Target, a DUF1737 domain-containing protein from Hoeflea: MKLYRFLTGPDDSAFCHKVSLALSKGWQLHGSPSLSFNAATGLMHCGQAVTKEVEGKAYDPDMKLGDQ
Starting binder, a nanobody: QVQLVESGGGLVQAGGSLRLACIASGRTFTIDAMAWFRQAPGKEREFVAAILWYAGSTYYGESVKGRFTISRDNAKNTVYLQMNRLKPEDTAVYFCAAGEDGDYFTSRDKLYDFWGQGTQVTVSS

Structure prediction before any mutation:
């Protein structure tokens, strides 16, 4: 089945490393990244959707997506 | 891997305050949310508070809303729980938890990936 993650982080290299780690585990980029300004914190918030096809499993809402 | 260490627990009189800290180490760039849970003897683990690590949004359990404040210090990789107007029913072991899967808010303990060992909070009357 196909899994979805919406990765989020700061507008610095920590976010790039988070996305790169997901890619290294076989996740694929889905769509363009996003940036938004959080006026309450004064910080930029980055997002990137990723997907992965996982064979031989049914979806379980208790599964840890980062371990798939 | 992420490691979490809690501190700041202890004995306090009813009406008093305590501040818990949770220091994260390891691959902390994978964290999306941090939370506090608590467990009293003979009871199920209860959601206390959560903070979205980068967005800063906060969420509280009904029994602590208005009395407890969760906050973070990104420079120290630390999350705090300020507990005010403590009651004997707040007595529990408090656990820090971290999730890494783009979870926005969740009160479901099984969706948090990493856990500390817990710190005891005892509120005497």
């Amino acid at each position: 089945m196909k899994l979805y993650r919406f990765l989020t982080g700061p507008d610095d290299s920590a976010f790039c490393h988070k996305v790169s780690l997901a890619l290294s585990k076989g996740w694929q980029l889905h769509g363009s990244p996003s940036l938004s300004f959080n006026a309450a914190t004064g910080l930029m918030h980055c997002g990137q959707a990723v997907t992965k096809e996982v064979e031989g499993k049914a979806y379980d809402p208790d599964m840890k997506l980062g371990d798939q | 891997q992420v490691q979490l260490v809690e501190s700041g627990g202890g004995l306090v009189q009813a009406g008093g305050s305590l501040r818990l800290a949770c220091i994260a180490s390891g691959r902390t760039f994978t964290i999306d949310a941090m939370a506090w849970f608590r467990q009293a003897p003979g009871k199920e683990r209860e959601f206390v508070a959560a903070i979205l690590w980068y967005a800063g949004s906060t969420y509280y359990g009904e029994s602590v809303k208005g009395r407890f404040t969760i906050s973070r210090d990104n420079a120290k990789n630390t999350v705090y729980l300020q507990m005010n107007r403590l009651k004997p029913e707040d007595t529990a072991v408090y656990f820090c938890a971290a999730g890494e899967d783009g979870d926005y808010f969740t009160s479901r303990d099984k969706l948090y990936d990493f856990w500390g060992q817990g710190t005891q909070v005892t509120v005497s009357s």

Both chains are numbered sequentially from their first residue. The site on the target combines several surfaces. Strand residues R5, F6, T8 and G9 lie near L43, M44 and H45, with P10 in a neighbouring loop. A helix offers A14, H17, K18 and L21. A loop carries P61, D62, M63 and K64, leading to L65, G66 and D67. A binder therefore meets greasy patches, exposed backbone and charges of both signs.

Structures and outcomes alike are computed: a model predicts each interface and scores it, and nothing here is measured. Whether any design binds in reality is unknown. Each round changes the best design so far, called the parent; a change is carried forward only if the prediction improves.

Round 1: positions 30, 54 and 101

What happens when the binder takes T to S at position 30 in CDR1, Y to F at position 54 in CDR2 and D to G at position 101 in CDR3? The modelled interaction stays about level, so the parent remains the starting design. The model cannot settle on a placement for that parent, so there are no reliable old contacts to compare. In the new model, F54 sits against the target's G9, P10, L43 and H45, S30 lightly meets K18 and L21, and G101 lightly meets R5, K64, L65 and G66. An aromatic ring plausibly suits the greasy part of the 54 pocket, but these contacts bring no predicted gain.

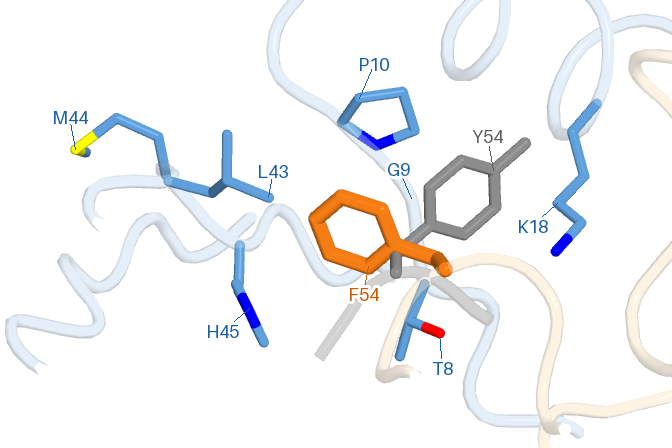
Y to F at position 54, shown with target residues T8, G9, P10, K18, L43, M44 and H45; the old side chain is gray, the new one orange and the target blue. In every panel, a dashed line is a polar contact in that particular model; the text counts only contacts that most of the models share.

Round 2: position 105

Does a hydroxyl help at position 105 in CDR3, with F to Y? It is predicted to be harmless but no improvement, and the parent stands. Y105 makes no lasting contact with the target, and the parent's placement is still unsettled. With nothing on the target for the added polar group to meet, a neutral result is unsurprising.

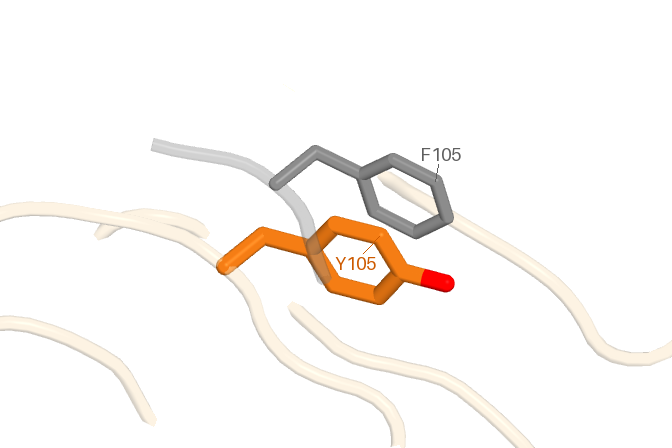
F to Y at position 105 in the binder, with no target residue close enough to be drawn.

Round 3: position 54

Would a larger aromatic ring serve better in CDR2, with Y to W at position 54? The change makes almost no difference to predicted binding, and the parent is kept. The model is unsure where the binder sits both before and after, so the contacts cannot explain the result.

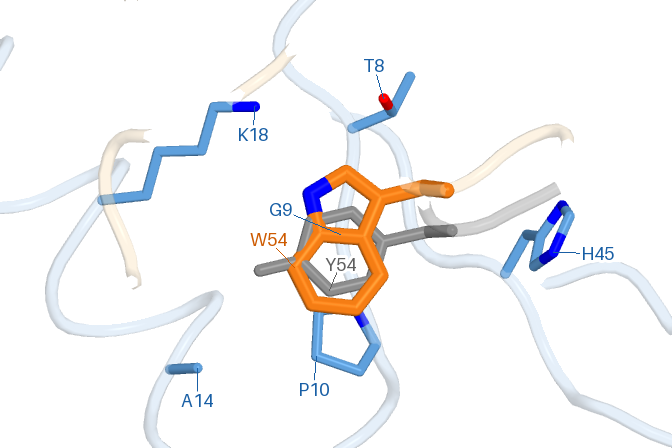
Y to W at position 54, with target residues T8, G9, P10, A14, K18 and H45.

Round 4: positions 54 and 104

What if charge replaces both tyrosines, with Y to D at position 54 and Y to R at position 104 in CDR3? The pair ranks about equal to the parent as a predicted binder and is not carried forward. D54 rests on the target's G9 and H45 and hydrogen-bonds to H45, while R104 only grazes T8. The acid may find a polar partner in H45 yet give up the greasy surface an aromatic ring can offer. The two effects cannot be separated.

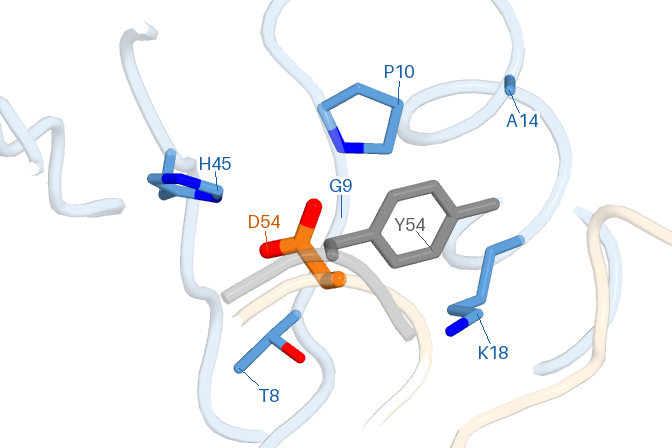
Y to D at position 54, with target residues T8, G9, P10, A14, K18 and H45.

Round 5: positions 55, 99 and 101

Can a smaller CDR2 residue and a reshaped CDR3 help, with A to G at position 55, G to Y at position 99 and D to G at position 101? This trio is a better predicted binder, and all three changes enter the parent. The backbone of G55 hydrogen-bonds to the target's N38, and G101 lightly touches R5, L65 and G66. Y99 has no lasting contact. Glycine's small size may ease a close approach, but the trio is untested apart, and D to G at position 101 also appeared in round 1 without a gain.

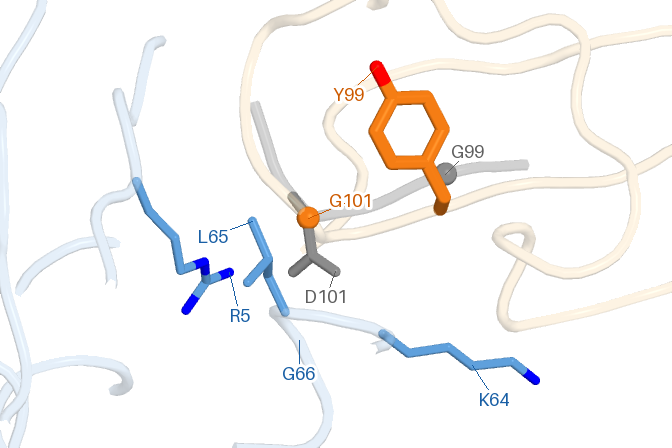
G to Y at position 99 and D to G at position 101, with target residues R5, K64, L65 and G66.

Round 6: position 103

Does swapping an acid for an imidazole matter in CDR3, with D to H at position 103? The modelled interaction holds steady, and the parent stays as it is. D103 pairs backbone to backbone with the target's F6 and sits against T8. H103 keeps that pairing, touches both F6 and T8, and adds a hydrogen bond to T8. The shared backbone pairing may matter more than these extra side-chain contacts.

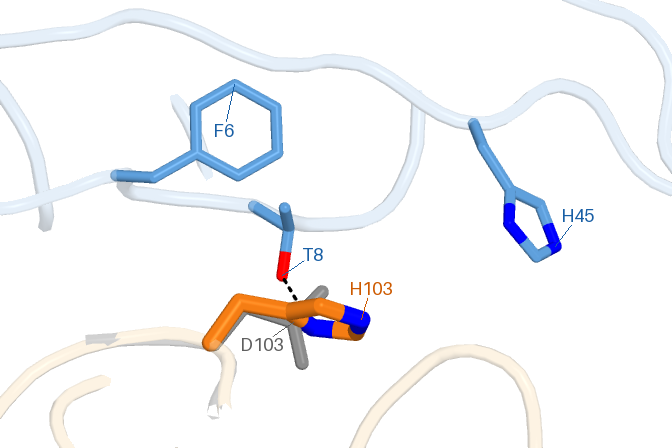
D to H at position 103, with target residues F6, T8 and H45.

Round 7: positions 54 and 102

How does the interface take Y to K at position 54 together with G to Y at position 102 in CDR3? The pair is predicted to be strongly harmful, and the parent is kept. Before, Y54 covers the target's G9 and P10, and G102 lies lightly by R5 and F6. Afterwards the model no longer places the binder with confidence. Losing an aromatic ring at 54 and adding bulk at 102 could each contribute; the round cannot divide the blame.

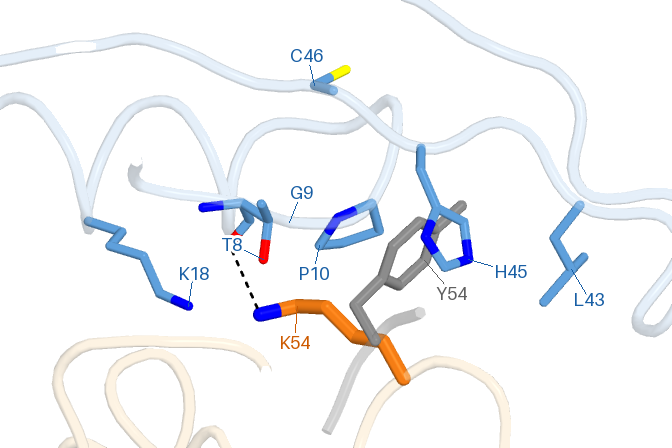
Y to K at position 54, with target residues T8, G9, P10, K18, L43, H45 and C46.

Round 8: positions 29 and 54

Can aliphatic side chains stand in for aromatic ones, with F to I at position 29 in CDR1 and Y to V at position 54? Together they diminish predicted binding, and neither is kept. In the parent, F29 covers A14, H17 and K18 on the target's helix, while Y54 covers G9 and P10. Neither replacement has a dependable placement. Smaller, non-aromatic side chains may cover these surfaces less well, though which loss matters more is unclear.

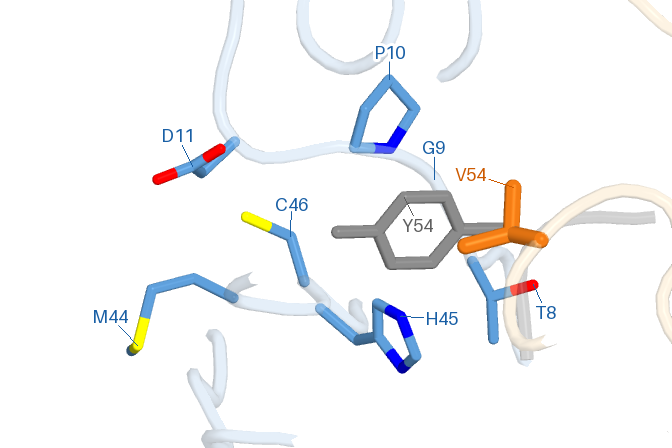
Y to V at position 54, with target residues T8, G9, P10, D11, M44, H45 and C46.

Round 9: position 103

What if position 103 has no side chain beyond hydrogen, with D to G? Predicted binding is boosted, and G103 joins the parent. The backbone pairing with the target's F6 survives, the contact with T8 goes, and Y54 now also reaches L43. Glycine's small size may suit a position whose steady contribution comes from its backbone.

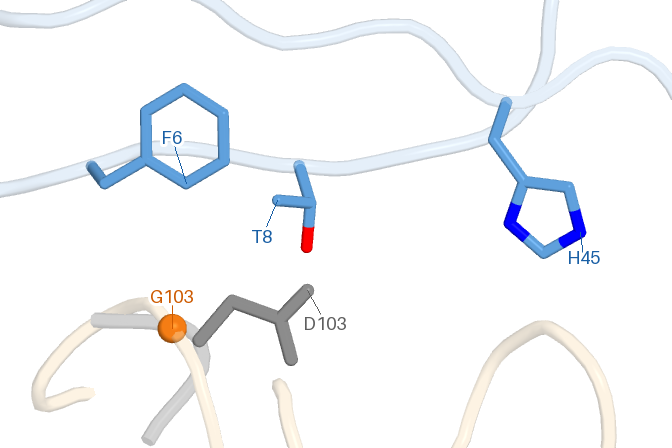
D to G at position 103, with target residues F6, T8 and H45.

Round 10: positions 54 and 108

Are a hydroxyl and a positive charge dispensable, with Y to F at position 54 and R to G at position 108 in CDR3? The double change is a poorer predicted binder, so the parent stands. F54 keeps Y54's contacts with G9, P10, L43, M44 and H45 but loses the side-chain hydrogen bond to the backbone of M44. R108 bonds to the backbone of P61 and forms a salt bridge with D62; G108 does neither. Lost polar and charged contacts fit the decline, but this round cannot apportion it.

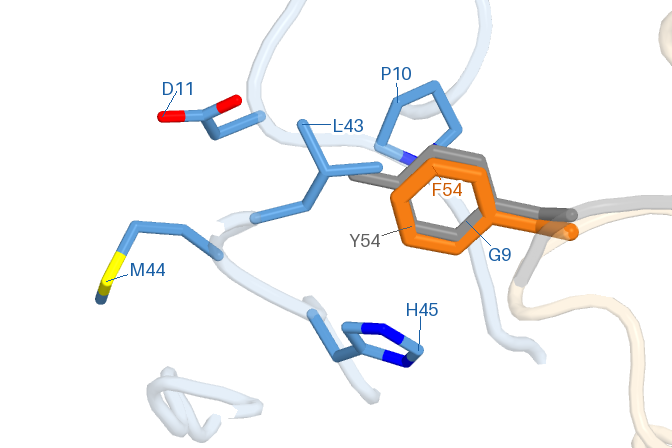
Y to F at position 54, with target residues G9, P10, D11, L43, M44 and H45.

Round 11: position 113

Does one more carbon matter to an acid in CDR3, with D to E at position 113? The modelled interaction gets stronger, and E113 is carried forward. D113 sits near the target's D67, a like charge. E113 instead lies against K64 and G66, and its side chain hydrogen-bonds to the backbone of G66. R27 in CDR1 also gains contact with L21. The longer acid probably reaches better partners while keeping its charge.

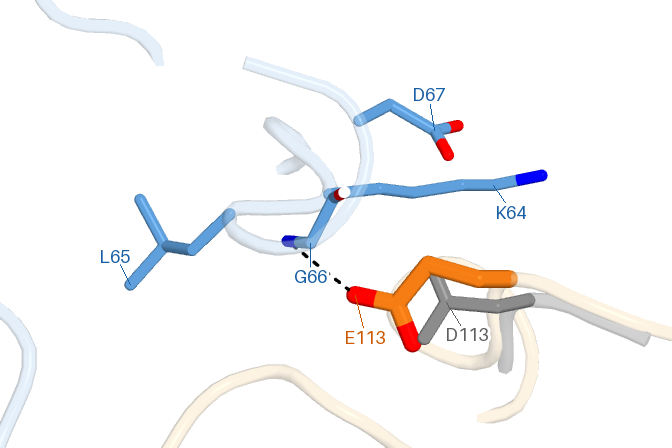
D to E at position 113, with target residues K64, L65, G66 and D67.

Round 12: position 108

What does the arginine contribute when R to G at position 108 is made alone? Removing it is predicted to be severely harmful, and the parent keeps R108. The side chain's hydrogen bond to the backbone of P61 and its salt bridge with the target's D62 disappear, and the new model has no dependable placement. An uncharged glycine cannot replace a positive partner for D62, which likely explains much of the loss.

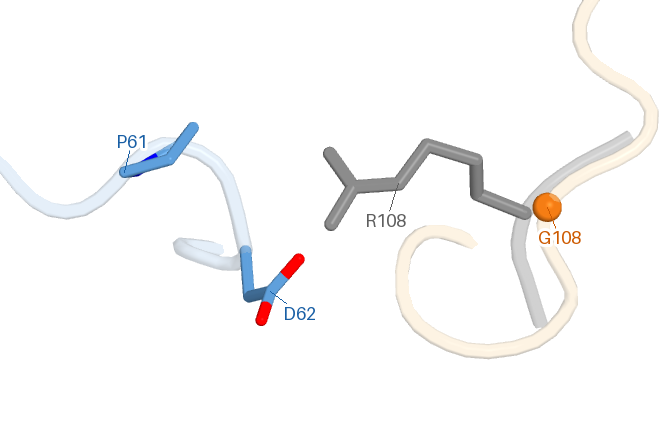
R to G at position 108, with target residues P61 and D62.

Round 13: positions 100 and 111

Can CDR3 accept E to T at position 100 along with L to E at position 111? The modelled interaction gets weaker, and the parent is unchanged. T100 retains the backbone hydrogen bond to the target's R5. L111, however, had rested on D62, whereas E111 only skims P61 and K64. Y54's bond to the backbone of M44 and Y112's backbone bond to K64 also vanish, though G101 gains a backbone bond to R5. Placing an acid near D62 may be unfavourable, but the changes were not separated.

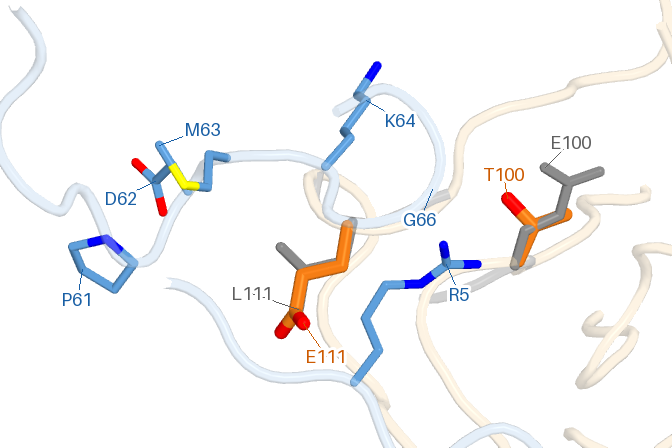
E to T at position 100 and L to E at position 111, with target residues R5, P61, D62, M63, K64 and G66.

Round 14: position 103

With E113 now in the parent, can position 103 go back from G to D? The reversal is a far poorer predicted binder, and G103 stays. The backbone pairing with F6 is lost, as are R27's contact with L21, Y54's with L43 and E113's with G66. E113 now sits near D67, while I31 gains a backbone bond to K18. Aspartate's extra bulk may disturb the close approach to F6.

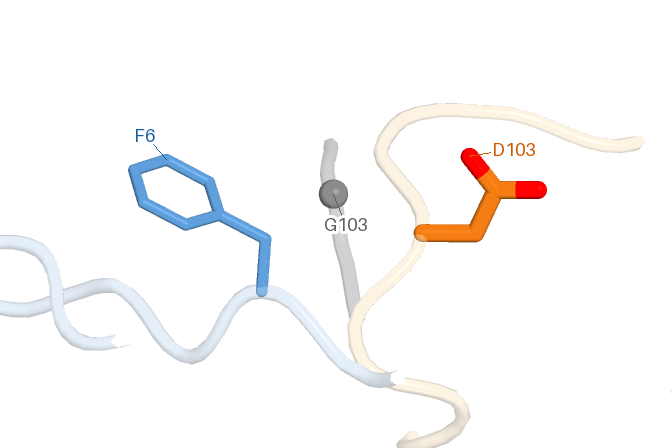
G to D at position 103, with target residue F6.

Round 15: positions 34 and 107

Can positions away from the target matter, with M to I at position 34 in CDR1 and S to T at position 107 in CDR3? The pair is predicted to be helpful, and both changes enter the parent. None of the four residues, old or new, makes a lasting target contact. The contacts therefore do not explain the gain, nor does the round show which change supplies it.

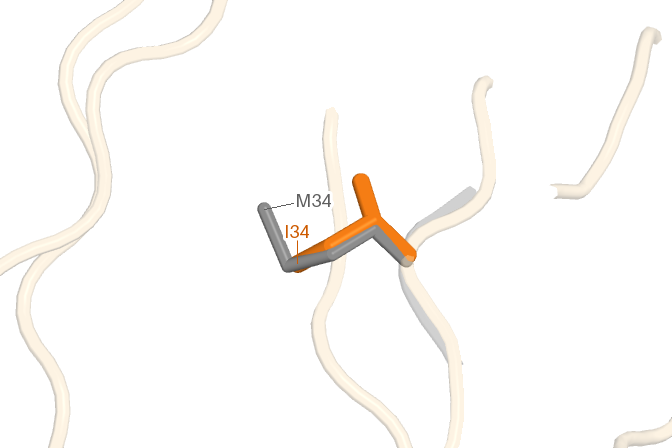
M to I at position 34 in the binder, with no target residue close enough to be drawn.

Round 16: position 103

Do I34 and T107 make the binder more tolerant of G to D at position 103? The change still diminishes predicted binding, and the parent keeps G103. D103 only brushes F6, without the backbone pairing, while K110 gains contact with the target's D62. That gain does not make up the difference. Again, glycine's lack of bulk is a plausible advantage.

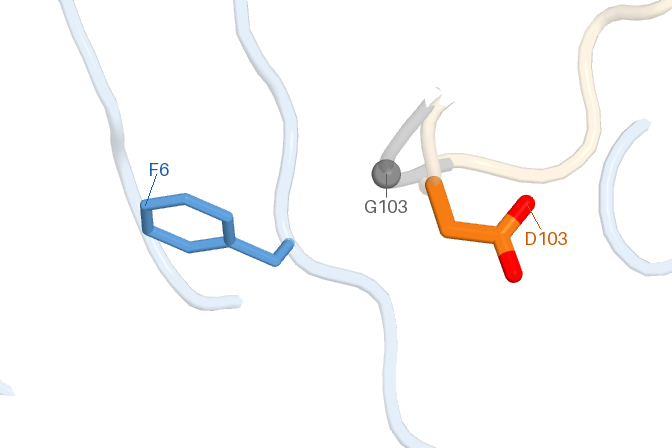
G to D at position 103, with target residue F6.

The best design

The parent after round 15 is the best overall, and is predicted to be a far better binder than the start. It carries I34, G55, Y99, G101, G103, T107 and E113, and the model places it with confidence.

Final binder: QVQLVESGGGLVQAGGSLRLACIASGRTFTIDAIAWFRQAPGKEREFVAAILWYGGSTYYGESVKGRFTISRDNAKNTVYLQMNRLKPEDTAVYFCAAYEGGGYFTTRDKLYEFWGQGTQVTVSS

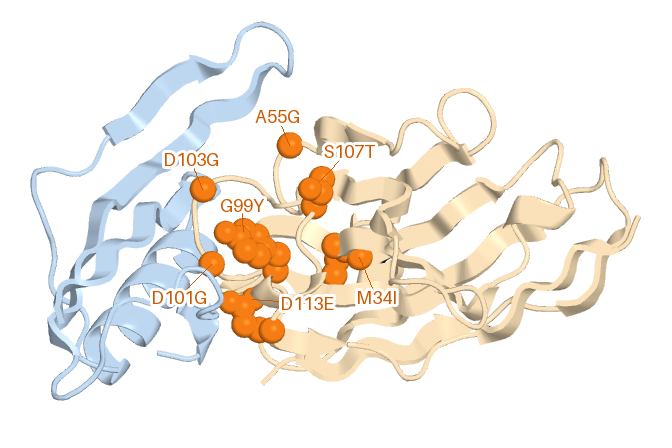
The whole final complex, with the target pale blue, the binder pale orange and the side chains that differ from the start as orange spheres.

What this target wants from a binder

The clearest lesson is at position 108. The predictions favor an arginine there, facing D62 and the backbone of P61; removing it alone is heavily penalised. Position 103 favors glycine, which preserves the backbone pairing with F6. Histidine brought no gain over aspartate, and returning to aspartate hurt twice. Position 113 favors glutamate over the shorter aspartate, with contact to K64 and G66.

Other lessons carry more doubt. Tyrosine at 54 covers G9, P10, L43 and H45 and bonds to the backbone of M44. No replacement improved on it, but most were tested alongside other changes, and tryptophan was tried only in the unsettled start. An aromatic residue at 29, against A14, H17, K18 and L21, and a greasy one at 111, beside D62, also look sensible, though neither was isolated.

Some contacts in the final model were never tested by changing the residue: R27 against L21, D32 paired with K18, K110 paired with D62, and Y112's backbone bond to K64. They are reasonable to keep. Overall, the predictions favor positive charge facing D62, aromatic cover over the G9 and P10 surface, and little bulk beside F6. They advise against stripping the charge from 108 or restoring aspartate at 103.